# Changing a minibinder against a BLUF domain-containing protein

A phenylalanine sits on a helix of the target, a BLUF domain-containing protein from Brevundimonas, with a glycine beside it and acidic residues nearby. Two helices of a 94-residue minibinder lie against this site.

Target sequence: MSGELERLIYASQATRDYPSLEAIAGIVEVSDRNNRQNGVTGALVLADGVFLQVLEGAAPDIELTLSRLLRDPRHTDLQVLQRHPVGFRQFEGWGLVGAALEPTRQSVMDELIGFAQADPDYVVDRVRTLVADQASREAGGRSNDSI

Starting binder: MARAVREGRYVKFQNPDGSFTVYYVTDDYVYSDELGEEFVERLERAMKVLIDNIKAGENPKLRKRQLRDVLKFAEALNHPALDDAIAEAKAALQ

Computed backbone of the complex, before any changes:
């Protein structure tokens, strides 16, 4: 048992426009690679210029990653919403996986931020659903027609 | 313009761009009336936690932002079981 595995939930403001997941693909790819090398797993949700990330890893790895995030010029106003010990990873297999919310779902970001302190497990479950939905749209649901 | 409208088990939030985010109390929380009540209970618990954090001086600026977000959903739902928690949340945000 390692009492060192932690989960970090943070929100930040993007310093430029990112209208879609494609627009942040480079960020996700680089972060996925760096995180895997450092024993960190997680997810990113983008809505209306707000980033929300869930990161998981050993306490020292989380500290190192957070220190890099605080200096990353691609966002500002980083706020740690919740950080706590956990018994297992919820995003194992991904250094970072991403979803971008459609304009009709932007209030979901308010939900994620609002509940992060009081019910972090609920927020993580919602994030898992959002990234799974994003993956489904890209793999086959992108056609969205039944031609 | 209404920012949220309740029609039976549906709650619609109008986004700043005029679009809607729709919560289906039963559909979003699966296939039973218990799941609708589960979200009501989740709202009540979340408000209580955030109010206690604010009263204790724990990161009150952030907790107030989070409470405003949770309160938005609680007011839109307007379930009677939330009346006391909503009033207390508004007092804590003053």
């Amino acid at each position: 048992m390692s009492g060192e595995l932690e989960r970090l939930i943070y929100a930040s403001q993007a310093t430029r426009d990112y209208p879609s997941l494609e627009a942040i693909a480079g960020i996700v790819e680089v972060s996925d690679r760096n995180n895997r090398q450092n024993g960190v797993t997680g997810a990113l949700v983008l809505a209306d210029g707000v980033f929300l990330q869930v990161l998981e890893g050993a306490a020292p790895d989380i500290e190192l990653t957070l220190s890099r995030l605080l200096r990353d010029p691609r966002h500002t106003d980083l706020q740690v919403l919740q950080r706590h010990p956990v018994g297992f990873r919820q995003f194992e297999g991904w250094g970072l996986v991403g979803a971008a919310l459609e304009p009709t779902r932007q209030s979901v970001m308010d939900e994620l931020i609002g509940f992060a302190q009081a019910d972090p497990d609920y927020v993580v479950d919602r994030v898992r659903t959002l990234v799974a939905d994003q993956a489904s749209r890209e793999a086959g649901g992108r056609s969205n027609d039944s031609i | 313009m209404a920012r949220a409208v309740r029609e039976g088990r549906y709650v619609k939030f109008q986004n700043p761009d005029g679009s809607f985010t729709v919560y289906y109390v039963t559909d979003d929380y699966v296939y039973s009336d218990e799941l609708g009540e589960e979200f009501v209970e989740r709202l009540e618990r979340a408000m209580k936690v955030l109010i206690d954090n604010i009263k204790a001086g724990e990161n009150p600026k952030l907790r107030k932002r989070q409470l405003r977000d949770v309160l938005k959903f609680a007011e839109a739902l307007n379930h009677p079981a939330l009346d006391d928690a909503i009033a207390e949340a508004k007092a804590a945000l003053q």

Every structure and binding effect here is computed, not measured. Each step changes the best design so far. Changes are always in the binder, and residues numbered above 100 always belong to the target.

## Step 1

Leu43, Leu50 and Phe73 rest against the target's Phe115, Gln117 and Ser107/Asp110/Glu111 patch, respectively. Does L43W+L50N+F73R improve predicted recognition?

No, it worsens greatly. No reliable pose emerges, so the loss cannot be traced to any one change.

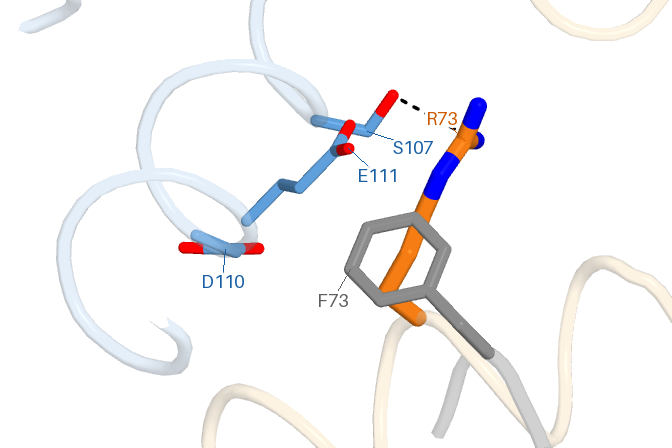
F73R is shown with target Ser107, Asp110 and Glu111, the old side chain in gray, the new in orange and the target's residues in blue. Throughout, dashed lines are the polar contacts of just the one model drawn; the discussion ignores those that don't recur across predictions.

## Step 2

Loop residue Asp27 has no steady target contact, while Phe39 in helix 1 leans on Phe115. Does the D27H+F39Y variant lose predicted affinity?

No, it gains, and both changes are kept. In a shifted pose, Tyr39 still meets Phe115 and hydrogen-bonds to Glu111, His27 grazes Arg137, and binder Phe73 reaches Gln106. The new hydroxyl may suit the acidic site, though neither change is tested alone.

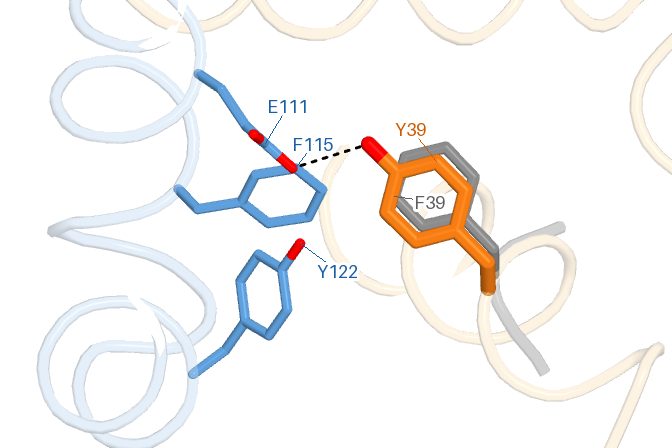
F39Y is shown with target Glu111, Phe115 and Tyr122.

## Step 3

In the binder's strands, Val11 makes no lasting contact and Tyr23 brushes Thr129. Does V11F+Y23R make the modelled binder stickier?

No, about equally sticky, and the pair is dropped. The pose moves, but neither new residue engages the target, which probably explains the indifference.

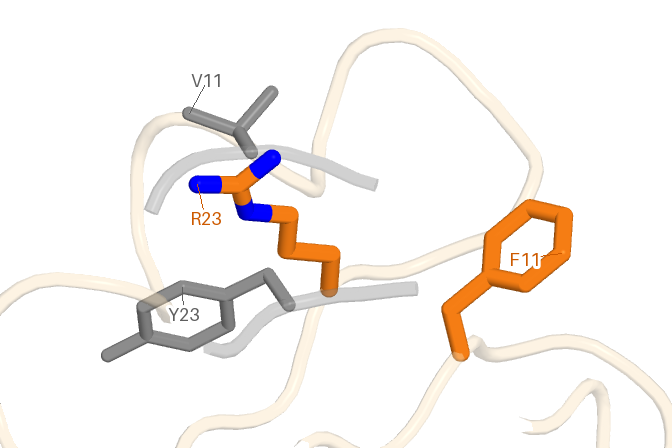
Y23R and V11F are shown with the old binder laid onto the new pose.

## Step 4

Strand residue Thr21 lies off the interface, while Phe73 in helix 2 covers Gln106, Asp110 and Glu111. Briefly, what does T21I+F73H do to predicted binding?

It impairs it. Ile21 stays clear, and His73 hydrogen-bonds to the Ser107 backbone and touches Glu111. That bond may not repay the loss of a broader, nonpolar ring.

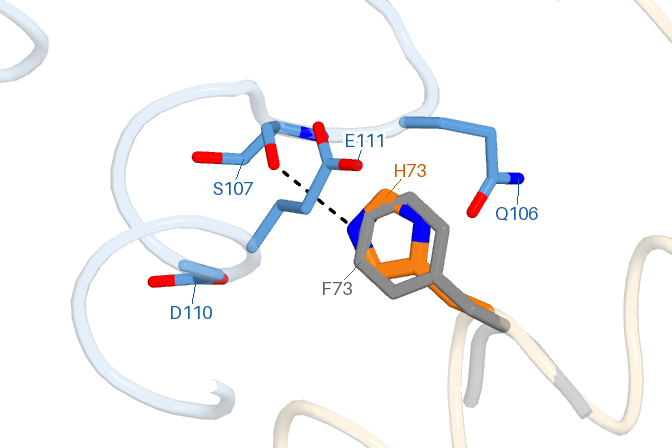
F73H is shown with target Gln106, Ser107, Asp110 and Glu111.

## Step 5

Leu50 in helix 1 presses against Gln117, which loop residue Glu58 just reaches. Does L50H+E58R confer better computed recognition?

No, recognition is far worse. His50 bonds to the Gly114 backbone, binder Gln66 loses its contact with that glycine, and Arg58 finds no partner. A polar ring may disturb a spot that suits leucine.

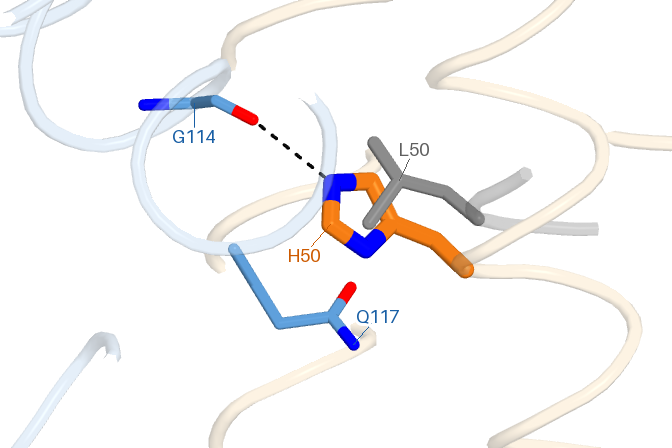
L50H is shown with target Gly114 and Gln117.

## Step 6

Loop residue Val25 lies against Thr129 and Asp133, and Phe73 against Gln106, Asp110 and Glu111. Is the V25L+F73L variant predicted to lose affinity?

Yes, a great deal. Leu25 only skims the valine's partners, and Leu73 meets Ser107 and Glu111 but misses Asp110. Looser packing at either position could be responsible.

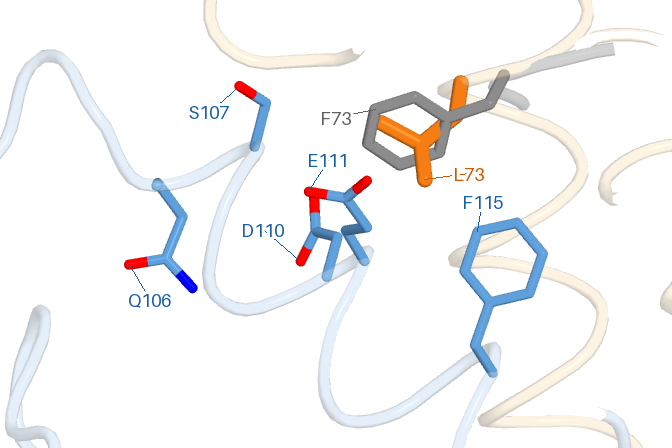
F73L is shown with target Gln106, Ser107, Asp110, Glu111 and Phe115.

## Step 7

Strand residue Phe13 has no steady contact, while Tyr39 bonds to Glu111 and touches Phe115. Is F13D+Y39W expected to make the binder stickier?

No, less sticky. The pose shifts, and Trp39 meets Phe115 and Tyr122 without the Glu111 bond. Losing the hydroxyl may matter, or Asp13, still off the interface, may unsettle the fold.

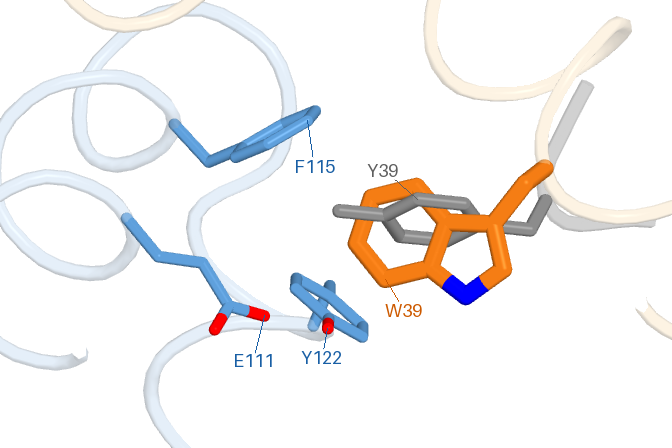
Y39W is shown with target Glu111, Phe115 and Tyr122.

## Step 8

Along helix 1, Arg42 forms a salt bridge with Asp119 and lies on Phe115 and Tyr122, Ala46 touches Phe115, and Asn53 bonds to Gln117. How does R42I+A46F+N53H affect predicted binding?

It impairs it severely, leaving no dependable pose. The lost charge and crowding at position 46 are plausible causes, but cannot be separated from N53H.

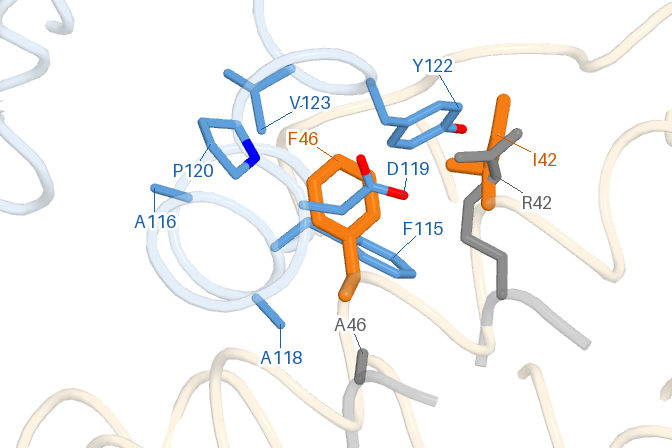
A46F and R42I are laid onto the earlier pose, near target Phe115, Ala118, Asp119 and Tyr122.

## Step 9

Loop residue Val30 is out of contact. In helix 2, Leu62 meets the target's Leu81, and Asp69 sits against the like-charged Asp110. Does V30I+L62F+D69E improve modelled recognition?

No, it falls sharply, and the binder cannot be placed with confidence. Phe62 may be too bulky, while Glu69 would retain the charge repulsion.

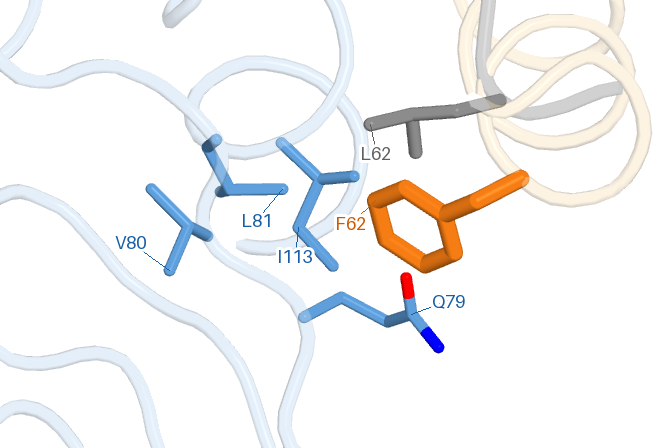
L62F is shown with target Gln79, Val80, Leu81 and Ile113.

## Step 10

Strand residue Tyr24 has no steady partner, Arg63 lies along Gln117 and bonds to it, and Asp69 still faces Asp110. Does the Y24D+R63T+D69F variant lose computed affinity?

No, it gains, and all three changes are kept. Phe69 spreads over Asp110, Ile113 and Gly114, Thr63 preserves the Gln117 bond, and Asp24 stays clear. As the pose shifts, binder Arg65 and Gln66 bond to target Gln79 and Gln117, respectively, and Leu50 reaches Ala118. Tyr39 leaves Phe115, and Phe73 leaves Gln106.

Replacing a repelled charge with a ring that covers the glycine is an attractive explanation, though D69F is not isolated.

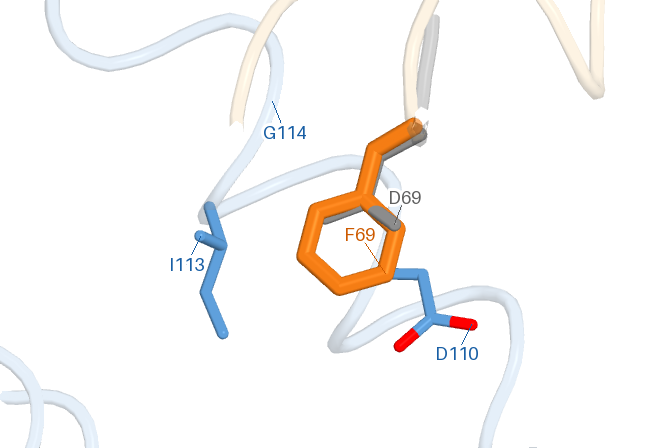
D69F is shown with target Asp110, Ile113 and Gly114.

## Step 11

Val49 in helix 1 touches Ala118, while strand residue Lys12 and helix 3 residue Asp84 lie off the interface. Does K12A+V49I+D84E make the binder stickier in the prediction?

No, far less sticky. Ile49 still touches Ala118, and the other two remain out of contact. The shifted pose even adds a salt bridge from binder Arg6 to Asp133, so the contacts do not explain the loss.

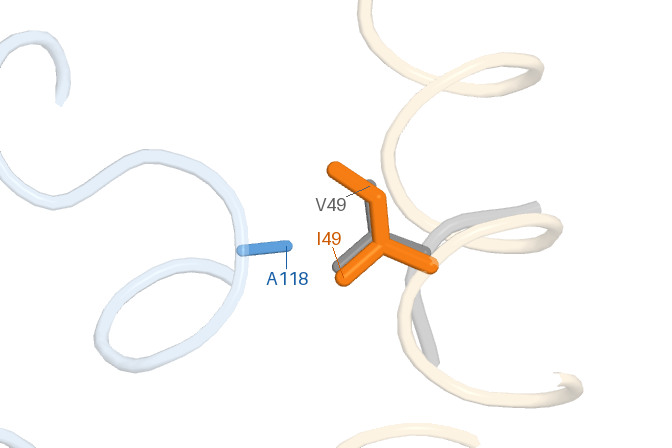
V49I is shown with target Ala118.

## Step 12

In a loop, Thr26 skims Arg105, Arg126 and nearby residues, and His27 now bonds to Glu111. Gln66 in helix 2 covers Gly114 and bonds to Gln117 and the Ile113 backbone. Does T26Y+H27R+Q66R confer improved predicted recognition?

No, it worsens greatly, with no trustworthy pose. The larger side chains may be unable to reproduce those hydrogen bonds.

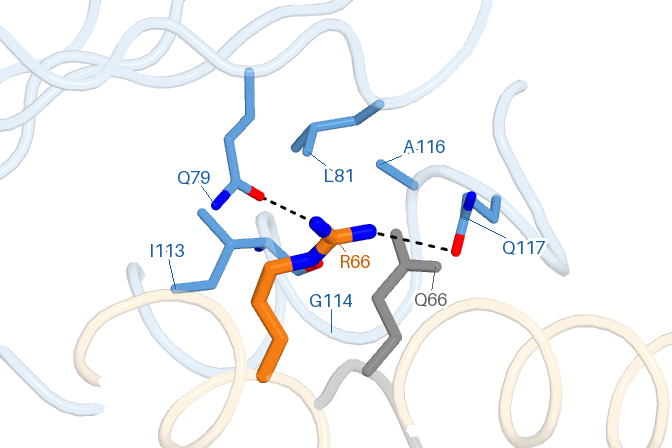
Q66R is shown with target Gln79, Leu81, Ile113, Gly114 and Gln117.

## Step 13

In helix 1, Glu44 has no lasting contact and Val49 meets Ala118. Is the E44K+V49I variant expected to lose affinity?

No, affinity is roughly preserved, though the pair is not kept. Despite a pose shift, Ile49 holds Ala118 and Lys44 stays free. This suggests that V49I alone did not cause the loss in step 11.

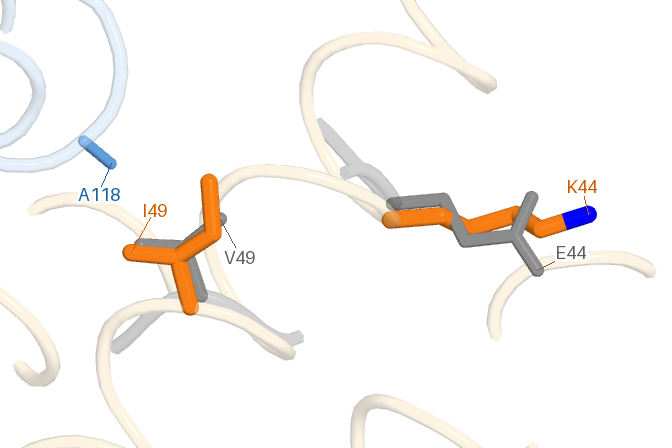
V49I and E44K are shown with target Ala118.

## Step 14

Thr63 bonds to Gln117, and Phe73 rests on Ser107, Asp110 and Glu111. In short, what does T63S+F73H do to computed binding?

It impairs it badly, and no reliable pose is found. As in step 4, histidine may be a poor substitute for the phenyl ring, although Ser63 could contribute.

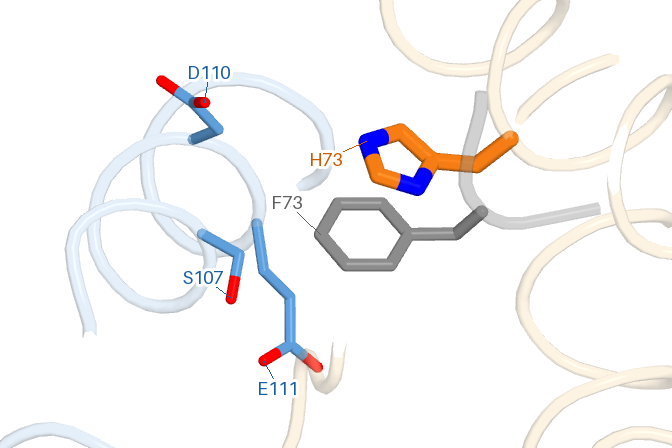
F73H is shown with target Ser107, Asp110 and Glu111.

## Step 15

Thr26 lightly brushes the region around Arg105, and Val30 has no steady partner. Does T26G+V30F improve predicted recognition?

No, recognition is essentially unaffected, and neither change is kept. The pose moves and neither new residue holds the target, so the threonine's light contacts seem dispensable.

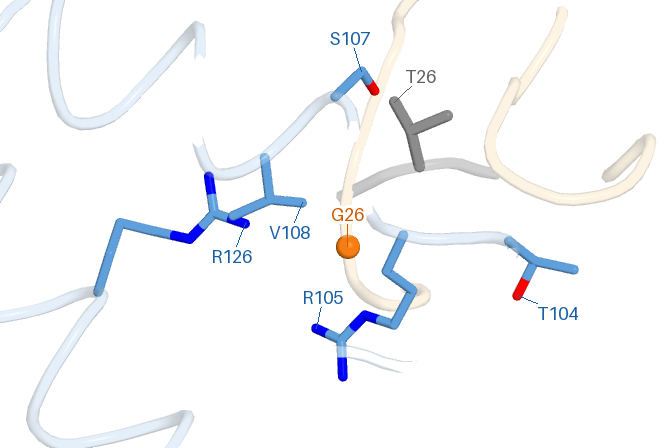
T26G is shown with target Thr104, Arg105, Ser107, Val108 and Arg126.

## Step 16

Val25 is now out of contact, while Val49 sits on Ala118. Does the V25K+V49I variant lose modelled affinity?

No, affinity is about the same, and the best design so far stands. In the shifted pose Lys25 is unengaged and Ile49 meets Ala118, where an extra methyl group apparently adds little.

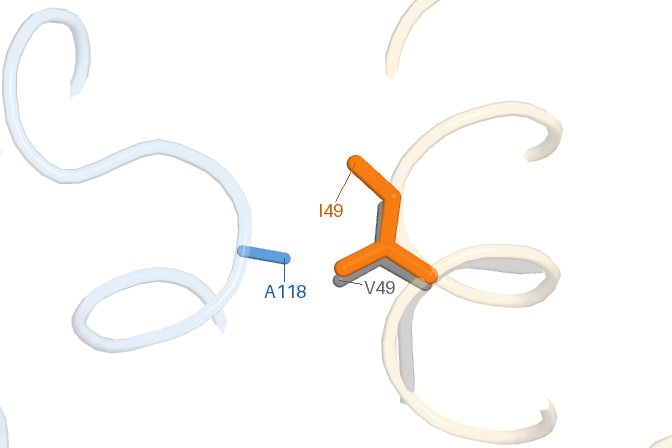
V49I is shown with target Ala118.

## Step 17

Loop residue Arg9 and helix 3 residue Lys90 lie off the interface, and Thr26 skims its edge. Is R9G+T26G+K90E predicted to make the binder stickier?

No, about equally sticky, and the changes are set aside. Gly26 grazes Arg105 and Arg126 while the others stay clear, so all three are probably peripheral.

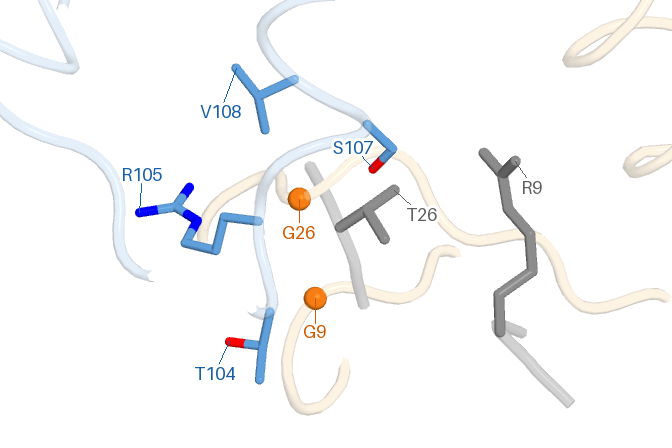
T26G and R9G are shown with target Thr104, Arg105, Ser107 and Val108.

## What the target wants

The best design overall carries D27H+F39Y from step 2 and Y24D+R63T+D69F from step 10. It is predicted to bind far better than the start, with a confidently modelled interface.

Final binder: MARAVREGRYVKFQNPDGSFTVYDVTHDYVYSDELGEEYVERLERAMKVLIDNIKAGENPKLTKRQLRFVLKFAEALNHPALDDAIAEAKAALQ

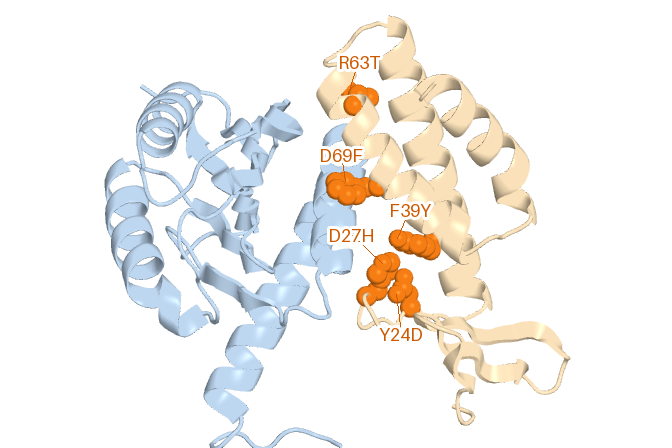
The final complex shows the target in pale blue and the binder in pale orange, with side chains that differ from the start as orange spheres.

The predictions favor nonpolar packing along the target's helix, edged with hydrogen bonds. Because changes always come in groups, preferences at single positions are inferences.

On binder helix 1, the favored arrangement sets Leu43 and a small Ala46 against Phe115, with Arg42 pairing with Asp119 and Tyr39 bonding to Glu111. Leu50 covers Gln117 and Ala118, and either valine or isoleucine can serve at 49.

On helix 2, the predictions favor phenyl rings at 69 and 73, Leu62 against the target's Leu81, and Lys72 opposite Asp110. Neutral polar side chains from both helices, Asn53, Thr63 and Gln66, converge on Gln117.

The predictions argue against an acid facing Asp110, polar replacements for Leu50, extra bulk at 43, 46, 62 or 66, and exchanging Phe73 for histidine, leucine or arginine.